The starting design is a 78-residue minibinder: RLSREARILVQEVTSRMDKLYGKSGASGDTMEEAIAIFAKVVNAKDPEEFQKYFDQWLPIYKKLGGDDPSLVLELARQ

Its target is a DUF3168 domain-containing protein from Hyphomicrobiales, possibly just one domain of it: MTSANMELQKAVYLALSGDAALAAKLGGPNIYDHIPAAAAFPYVTFGQTAVYDWSTDSEVGDEHLFTIHVWARAGGRKQVLEIMELIATRITQAALTLDGHRLINMALQYSQARNDDERDGYHGLLRYRAVTEQA

In silico complex, binder last:
Amino acid sequence: MTSANMELQKAVYLALSGDAALAAKLGGPNIYDHIPAAAAFPYVTFGQTAVYDWSTDSEVGDEHLFTIHVWARAGGRKQVLEIMELIATRITQAALTLDGHRLINMALQYSQARNDDERDGYHGLLRYRAVTEQA
Amino acid sequence: RLSREARILVQEVTSRMDKLYGKSGASGDTMEEAIAIFAKVVNAKDPEEFQKYFDQWLPIYKKLGGDDPSLVLELARQ
């Protein structure tokens, strides 16, 4: 049985990578777990996940805090904000399927866009809270 | 299994870290590290492991502009 967290990450990845509007704004399939050495800007990465027990008396479940990062350079803060909006819209509209688990709730908790001096560009962050139950 | 009180504390500390990040000049990498280590603090299996990860988390929390870790110390009592 694949863990709830692995299924959640897979489902989010598939939803984002399959979205035409997002792919057009990224200029390609630039969504990564692990950044390739020569990744072209803009791109999206997944951050680390915090997983906590969220079981009820009747169901085994987990709470997931996970982060999506948007990295841009030439397109600036505006490009980061546009990509963040497309990501948030897609996650809200997608029917995410987790094999062996049920997605109970998925909500944006926090977002921020700012300069990224290290990469001479701009960085967006989206923090999501999801609750899953074992099916 | 976390108690209801512990779940509330976890959500409150996470919210504080997000707000601090939004006001700070800290990098996104620093925030990633803060969230990851905080999860280890919460999931610590005994007081020795809690102290280890708390000691790693606290300097990062201060980089975000945090000045009062009292909510996290309350988790040790849960």

The binder lays two helices across the target's strands. On helix 1, Val10, Thr14 and Tyr21 rest on target Tyr52, Leu65 and Leu125 respectively, while Asp18 forms a salt bridge with target Arg127. Helix 2 runs along the target's stretch from Gly47 to Tyr52. All structures, and the effect of every replacement, come from computational prediction rather than measurement.

Problem: Binder Gln11, on helix 1, only grazes target Trp54, Glu63 and Arg129. Suppose someone swaps in Q11H. Is that a predicted upgrade for binding?

Solution: Yes, an upgrade, and it is carried forward. His11 packs against all three residues and hydrogen-bonds to target Glu63, while binder Met31 gains contact with target Arg127. A compact polar ring probably suits this partly aromatic, partly charged patch better than glutamine does.

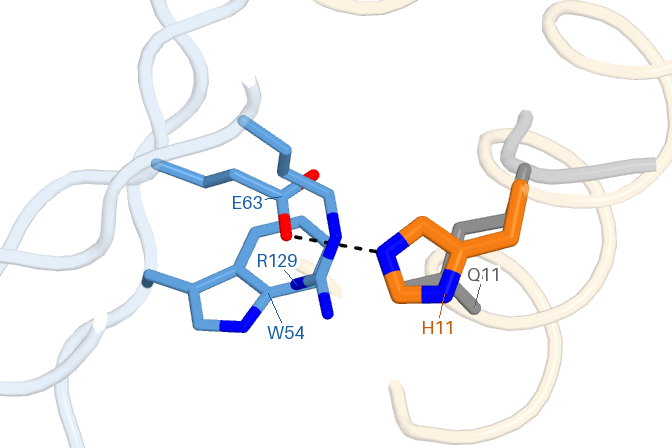
Q11H beside target Trp54, Glu63 and Arg129, with the old side chain gray, the new one orange and target residues blue. The close-ups each come from a single predicted structure, whose polar contacts are dashed; a bond that most other predictions lack is treated as absent in the text.

Problem: Binder Val10 rests on target Tyr52, and binder Ala26, in a loop, hydrogen-bonds through its backbone to target Arg114. Is V10K/A26G a gain, a loss or neutral for predicted binding?

Solution: A large loss. The mutant cannot be placed reliably on the target. A charge at a hydrophobic contact or a floppier loop could be responsible.

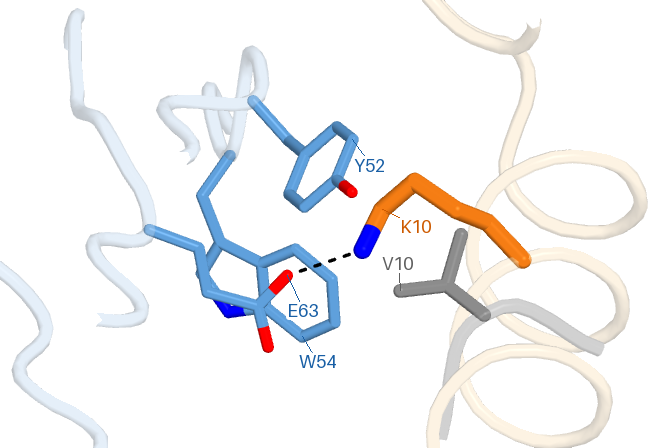
V10K with target Tyr52, Trp54 and Glu63.

Problem: Binder His11 contacts target Trp54, Glu63 and Arg129, and Ile35 on helix 2 meets target Leu65 and Arg127. Does H11W/I35M weaken predicted binding?

Solution: Yes, greatly, and no dependable binding arrangement emerges. Tryptophan may be too bulky here, though its effect cannot be separated from methionine's.

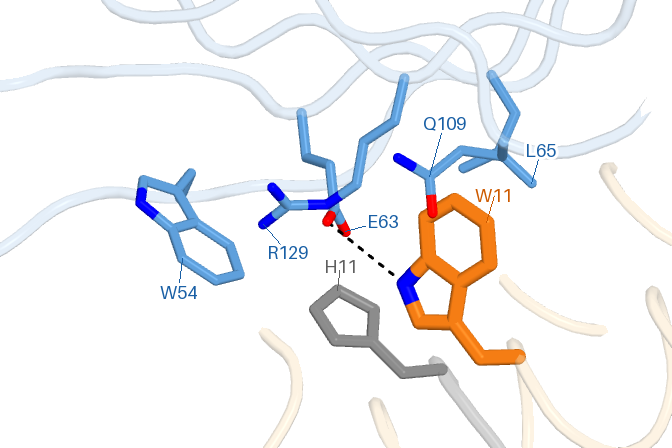
H11W with target Trp54, Glu63 and Arg129.

Problem: Binder Gly28, on helix 2, brushes target Arg114 and His123. Would G28S be a predicted upgrade?

Solution: Yes, and it joins Q11H in the best design so far. Ser28 only skims target His69, His123 and Leu125. Binder Val10 and Phe38 gain contacts with target Trp54 and Tyr52 respectively, while binder Asp18 loses a backbone hydrogen bond to target Tyr110. Serine may act indirectly, by steadying the helix.

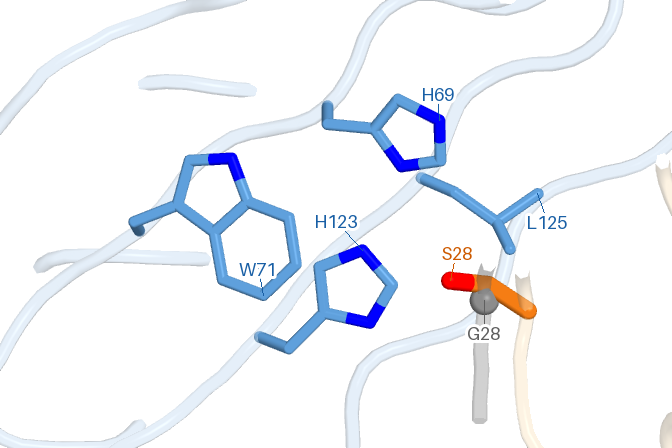
G28S with target His69, Trp71, His123 and Leu125.

Problem: Binder Val42, on helix 2, leans on target Tyr52. Label V42W as gain, loss or neutral for predicted binding.

Solution: Loss. Trp42 keeps that contact, reaches target Trp54 and hydrogen-bonds to the backbone of target Asp53. Other contacts form too, but binder Met31 and Ala39 leave target Arg127 and Ala50. The large ring may shift how helix 2 sits.

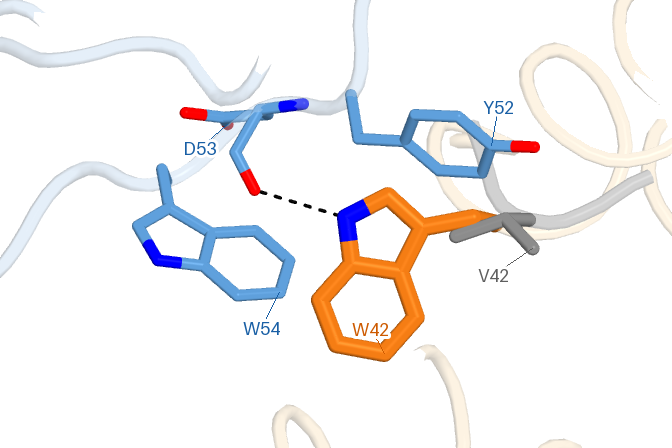
V42W with target Tyr52, Asp53 and Trp54.

Problem: Binder Leu2, in the opening loop, lies against target Trp54. Is L2F predicted to make a weaker binder?

Solution: Yes, weaker in the prediction. Phe2 touches the same tryptophan, so the contacts do not explain the decline.

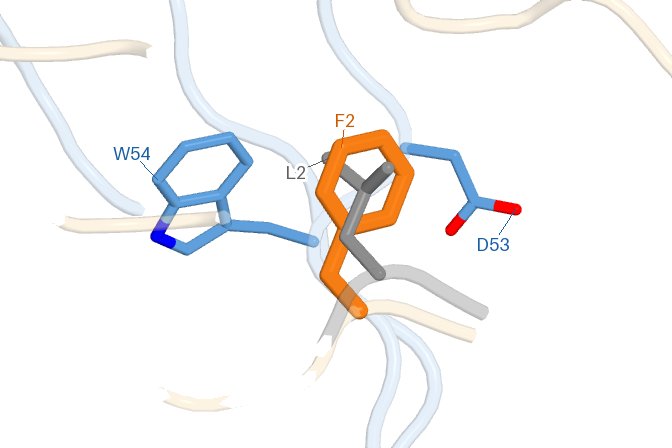
L2F with target Asp53 and Trp54.

Problem: Binder Val10 now touches target Tyr52 and Trp54. Suppose V10I goes in. Does predicted binding get an upgrade?

Solution: No, more of a wash, so valine stays. Ile10 keeps both partners, although binder Arg7 loses a hydrogen bond to the backbone of target Trp54. The site seems to tolerate an extra carbon without rewarding it.

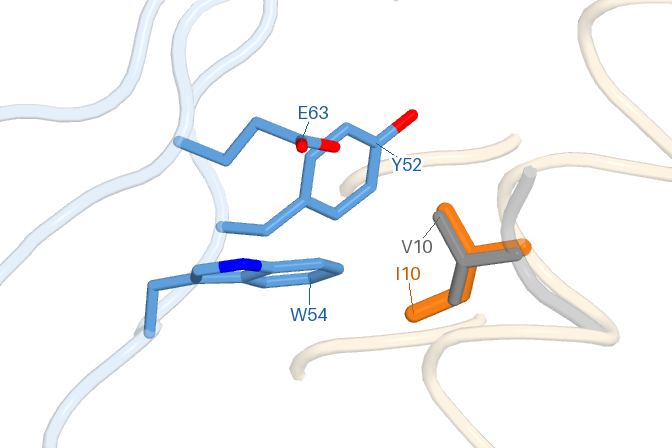
V10I with target Tyr52, Trp54 and Glu63.

Problem: Binder Arg7, on helix 1, lies along target Trp54 and hydrogen-bonds to the target backbone at Trp54 and Ser55. Ala36, on helix 2, hardly reaches target Gln48. Label R7K/A36V as a predicted gain, loss or neutral change.

Solution: Gain, and both replacements are kept. Lys7 preserves arginine's contacts, and Val36 now packs against target Gln48. Filling that gap is a plausible reason, but neither replacement is tested alone.

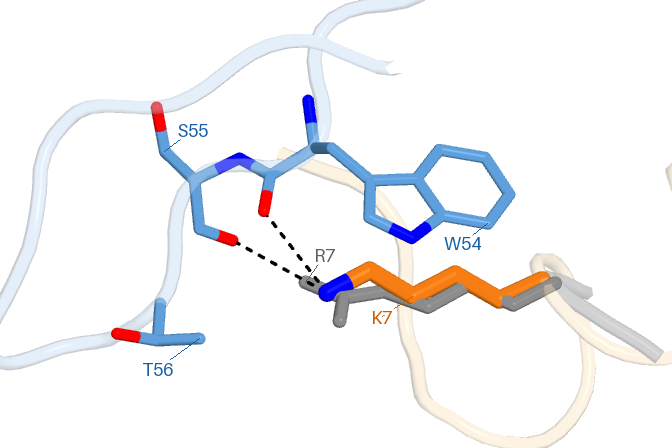
R7K with target Trp54, Ser55 and Thr56.

Problem: Binder Thr14 sits on target Leu65, and Met31, on helix 2, on target Arg127. Does T14I/M31F weaken predicted binding?

Solution: No, predicted binding is stronger, making this the best design so far. Ile14 stays on target Leu65, and Phe31 spans target Leu125 and Arg127. Among other shifts, binder Glu32 gains a hydrogen bond to target Thr67 and binder Asp18 loses one to target Gln109. Together, the replacements probably cover the target's leucines with a better-fitting nonpolar surface.

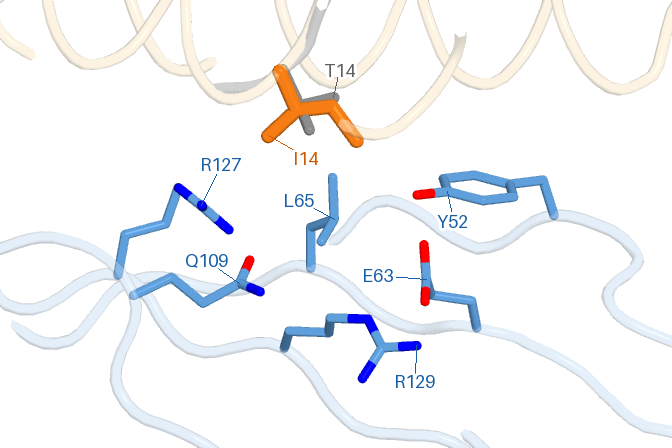
T14I with target Tyr52, Leu65 and Arg127.

Problem: Binder Arg1 lies along the target loop from Ser55 to Asp57, bonding to the Thr56 backbone and forming a salt bridge with Asp57. Binder Lys40, on helix 2, has no regular target partner. Would R1G/K40E upgrade predicted binding?

Solution: No, it comes out about even and is not kept. Gly1 merely grazes target Asp53, and Glu40 finds no lasting contact. Bonds made by a flexible chain end may be worth little.

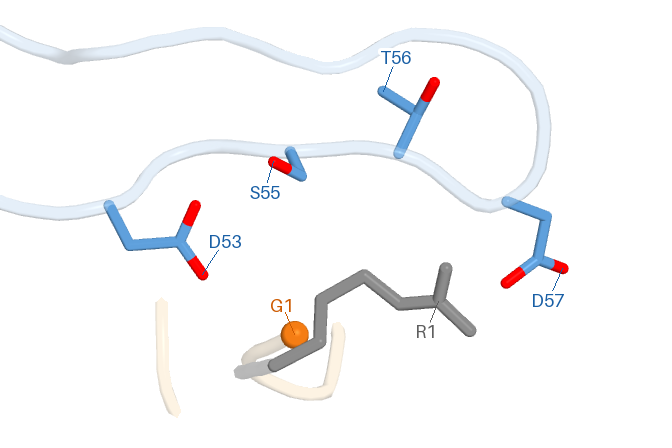
R1G with target Asp53, Ser55, Thr56 and Asp57.

Problem: Binder His11 packs against target Trp54 and Arg129 and hydrogen-bonds to target Glu63 and Arg129. Binder Ile35 touches target Leu65. Label H11S/I35L as gain, loss or neutral for predicted binding.

Solution: Neutral, and it is set aside. Ser11 scarcely reaches target Trp54, Leu35 turns to target Arg127, and binder Glu32 adds packing with target Thr67. Either these shifts offset the missing histidine, or histidine matters less in this design.

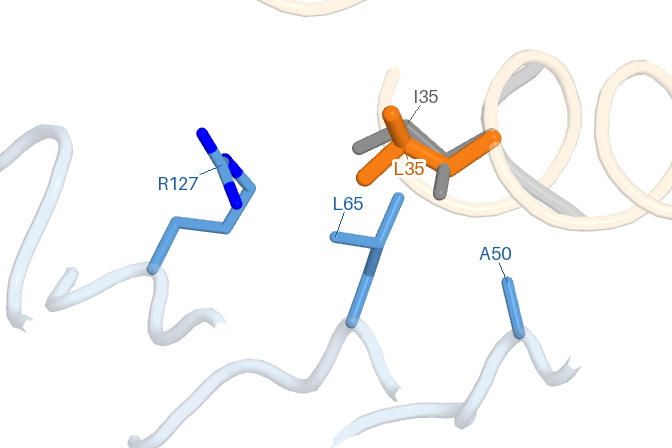
I35L with target Ala50, Leu65 and Arg127.

Problem: Binder Arg1 contacts target Ser55, Thr56 and Asp57, while Glu33, on helix 2, brushes target Gln48. Does R1K/E33Q weaken predicted binding?

Solution: No, it is essentially unchanged, and the best design so far stands. Lys1 retains only target Thr56, and Gln33 remains peripheral. Again the terminal salt bridge appears dispensable.

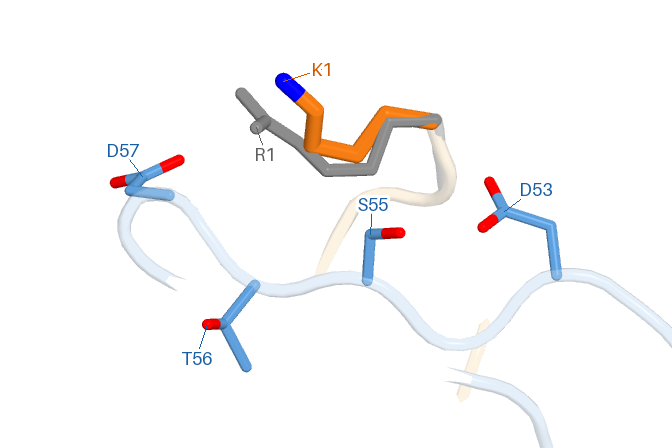
R1K with target Ser55, Thr56 and Asp57.

Problem: Binder Leu2 touches target Trp54, and binder Ser28 skims target His69, His123 and Leu125. Suppose someone swaps in L2Q/S28L. Is that a predicted upgrade?

Solution: No, a steep downgrade, with a complex too uncertain to read contacts from. Leucine may crowd position 28, glutamine may give up useful hydrophobic packing, or both.

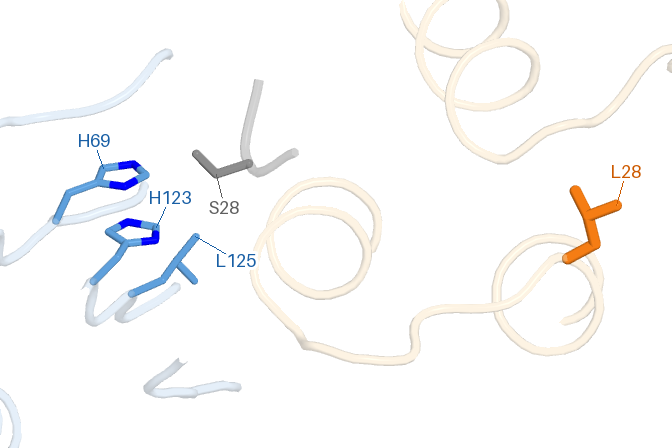
S28L laid onto the earlier design's pose, with target His69, His123 and Leu125.

Problem: Binder Phe31 covers target Leu125 and Arg127, and Ala39, on helix 2, sits against target Ala50 and Tyr52. Label F31M/A39L as gain, loss or neutral for predicted binding.

Solution: A large loss. Met31 only grazes target Arg127, Leu39 keeps alanine's partners, and contacts shift elsewhere, with binder Arg1 losing packing against target Thr56 and Asp57. Lost aromatic cover and extra bulk at a close approach may both contribute.

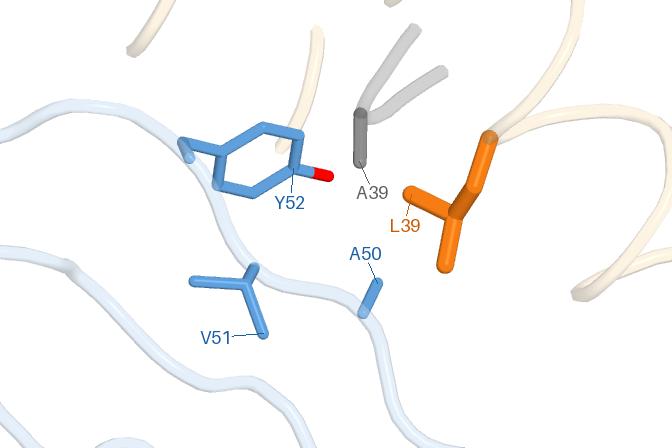
A39L with target Ala50, Val51 and Tyr52.

Problem: Binder Lys7 lies on target Trp54 and bonds to the backbone of target Ser55, while binder Ile14 covers target Leu65. Does K7Y/I14E weaken predicted binding?

Solution: Yes, by a wide margin. Tyr7 keeps the packing but loses the hydrogen bond. Glu14 touches target Leu65 and bonds to target Tyr52, but sits close to target Glu63. Binder Leu2 and Val10 also leave target Trp54. Repulsion between the glutamates is a likely contributor, though tyrosine may share the blame.

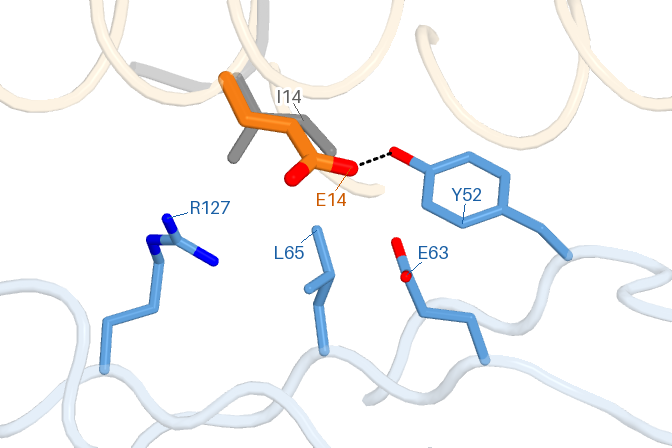
I14E with target Tyr52, Glu63, Leu65 and Arg127.

Problem: Binder Asp18 packs against target Tyr110 and Arg127, forming a salt bridge with the latter. Would D18A be a predicted upgrade?

Solution: No, a downgrade. Ala18 keeps only target Tyr110, and binder Glu32 loses its bond to target Thr67. Binder Ile35 picks up target Arg127, but that packing apparently cannot replace the charge pairing.

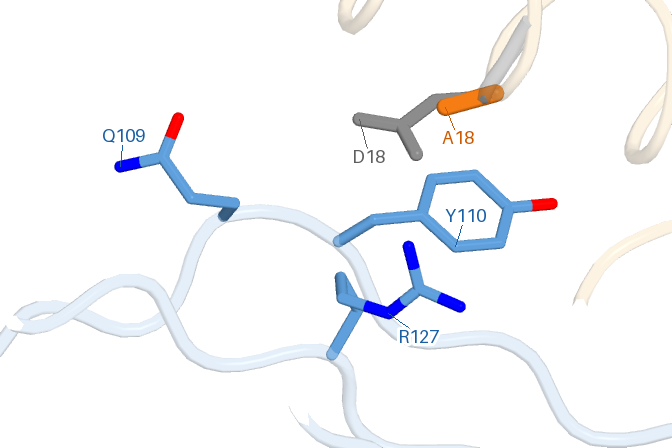
D18A with target Gln109, Tyr110 and Arg127.

Problem: Binder Lys7 contacts target Trp54 and Ser55. Binder Tyr21 nestles among target Tyr110, Arg114 and Leu125, its backbone bonded to that arginine. Label K7M/Y21E as gain, loss or neutral for predicted binding.

Solution: A large loss, leaving the binder's placement unresolved. Removing a well-packed ring is a plausible cause, but methionine also lacks lysine's hydrogen-bonding tip.

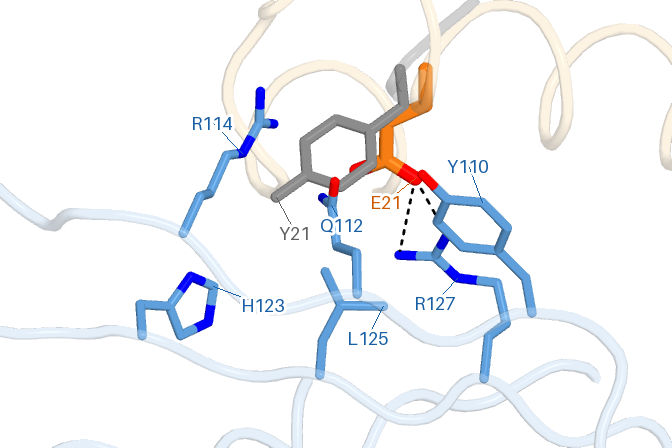
Y21E with target Tyr110, Arg114 and Leu125.

Problem: Binder Val10 meets target Tyr52 and Trp54, and the backbone of binder Ala26 bonds to target Arg114. Does V10T/A26L weaken predicted binding?

Solution: Yes, it does. Thr10 keeps only target Tyr52, while Leu26 preserves the backbone bond. Threonine's hydroxyl may suit the aromatic pair poorly, although a cost from leucine cannot be excluded.

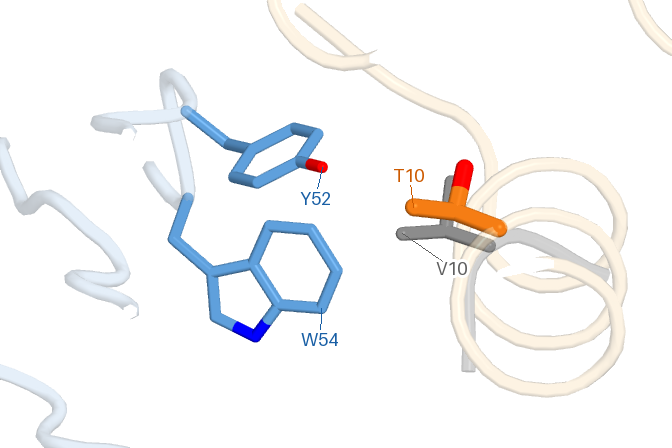
V10T with target Tyr52 and Trp54.

The best design overall carries R7K/Q11H/T14I/G28S/M31F/A36V. Its interface is modelled with confidence, and it is predicted to bind far better than the starting design.

Its sequence is: RLSREAKILVHEVISRMDKLYGKSGASSDTFEEAIVIFAKVVNAKDPEEFQKYFDQWLPIYKKLGGDDPSLVLELARQ

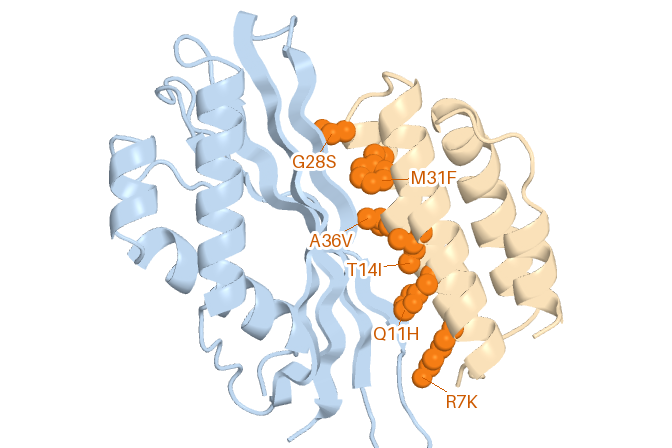
The final complex, with the target pale blue, the binder pale orange and side chains that differ from the start as orange spheres.

Against this target, the predictions favor well-fitted nonpolar side chains supported by a few polar partners. On binder helix 1, that means valine or isoleucine at position 10 for target Tyr52 and Trp54, isoleucine at 14 for target Leu65, aspartate at 18 for target Arg127, and tyrosine at 21 for target Tyr110, Arg114 and Leu125. Lysine at 7 donates a hydrogen bond to the target backbone. Histidine at 11 does better than glutamine, although serine is tolerated alongside I35L.

On binder helix 2, the predictions favor serine at 28, phenylalanine at 31 over target Leu125 and Arg127, valine at 36 against target Gln48, and small side chains at 39 and 42 beside target Tyr52. Binder Glu32 and Asn43 supply hydrogen bonds but are never varied. The preferences at 7, 14, 21, 31, 36 and 39 rest on paired replacements and are less certain.

The predictions argue against removing the acid at binder position 18 or placing bulky aromatics at 2 or 42. More tentatively, they disfavor polar or charged groups at 10, acids at 14 or 21, and extra bulk at 11, 28 or 39. The binder's first residue appears to matter little, despite the contacts it can make.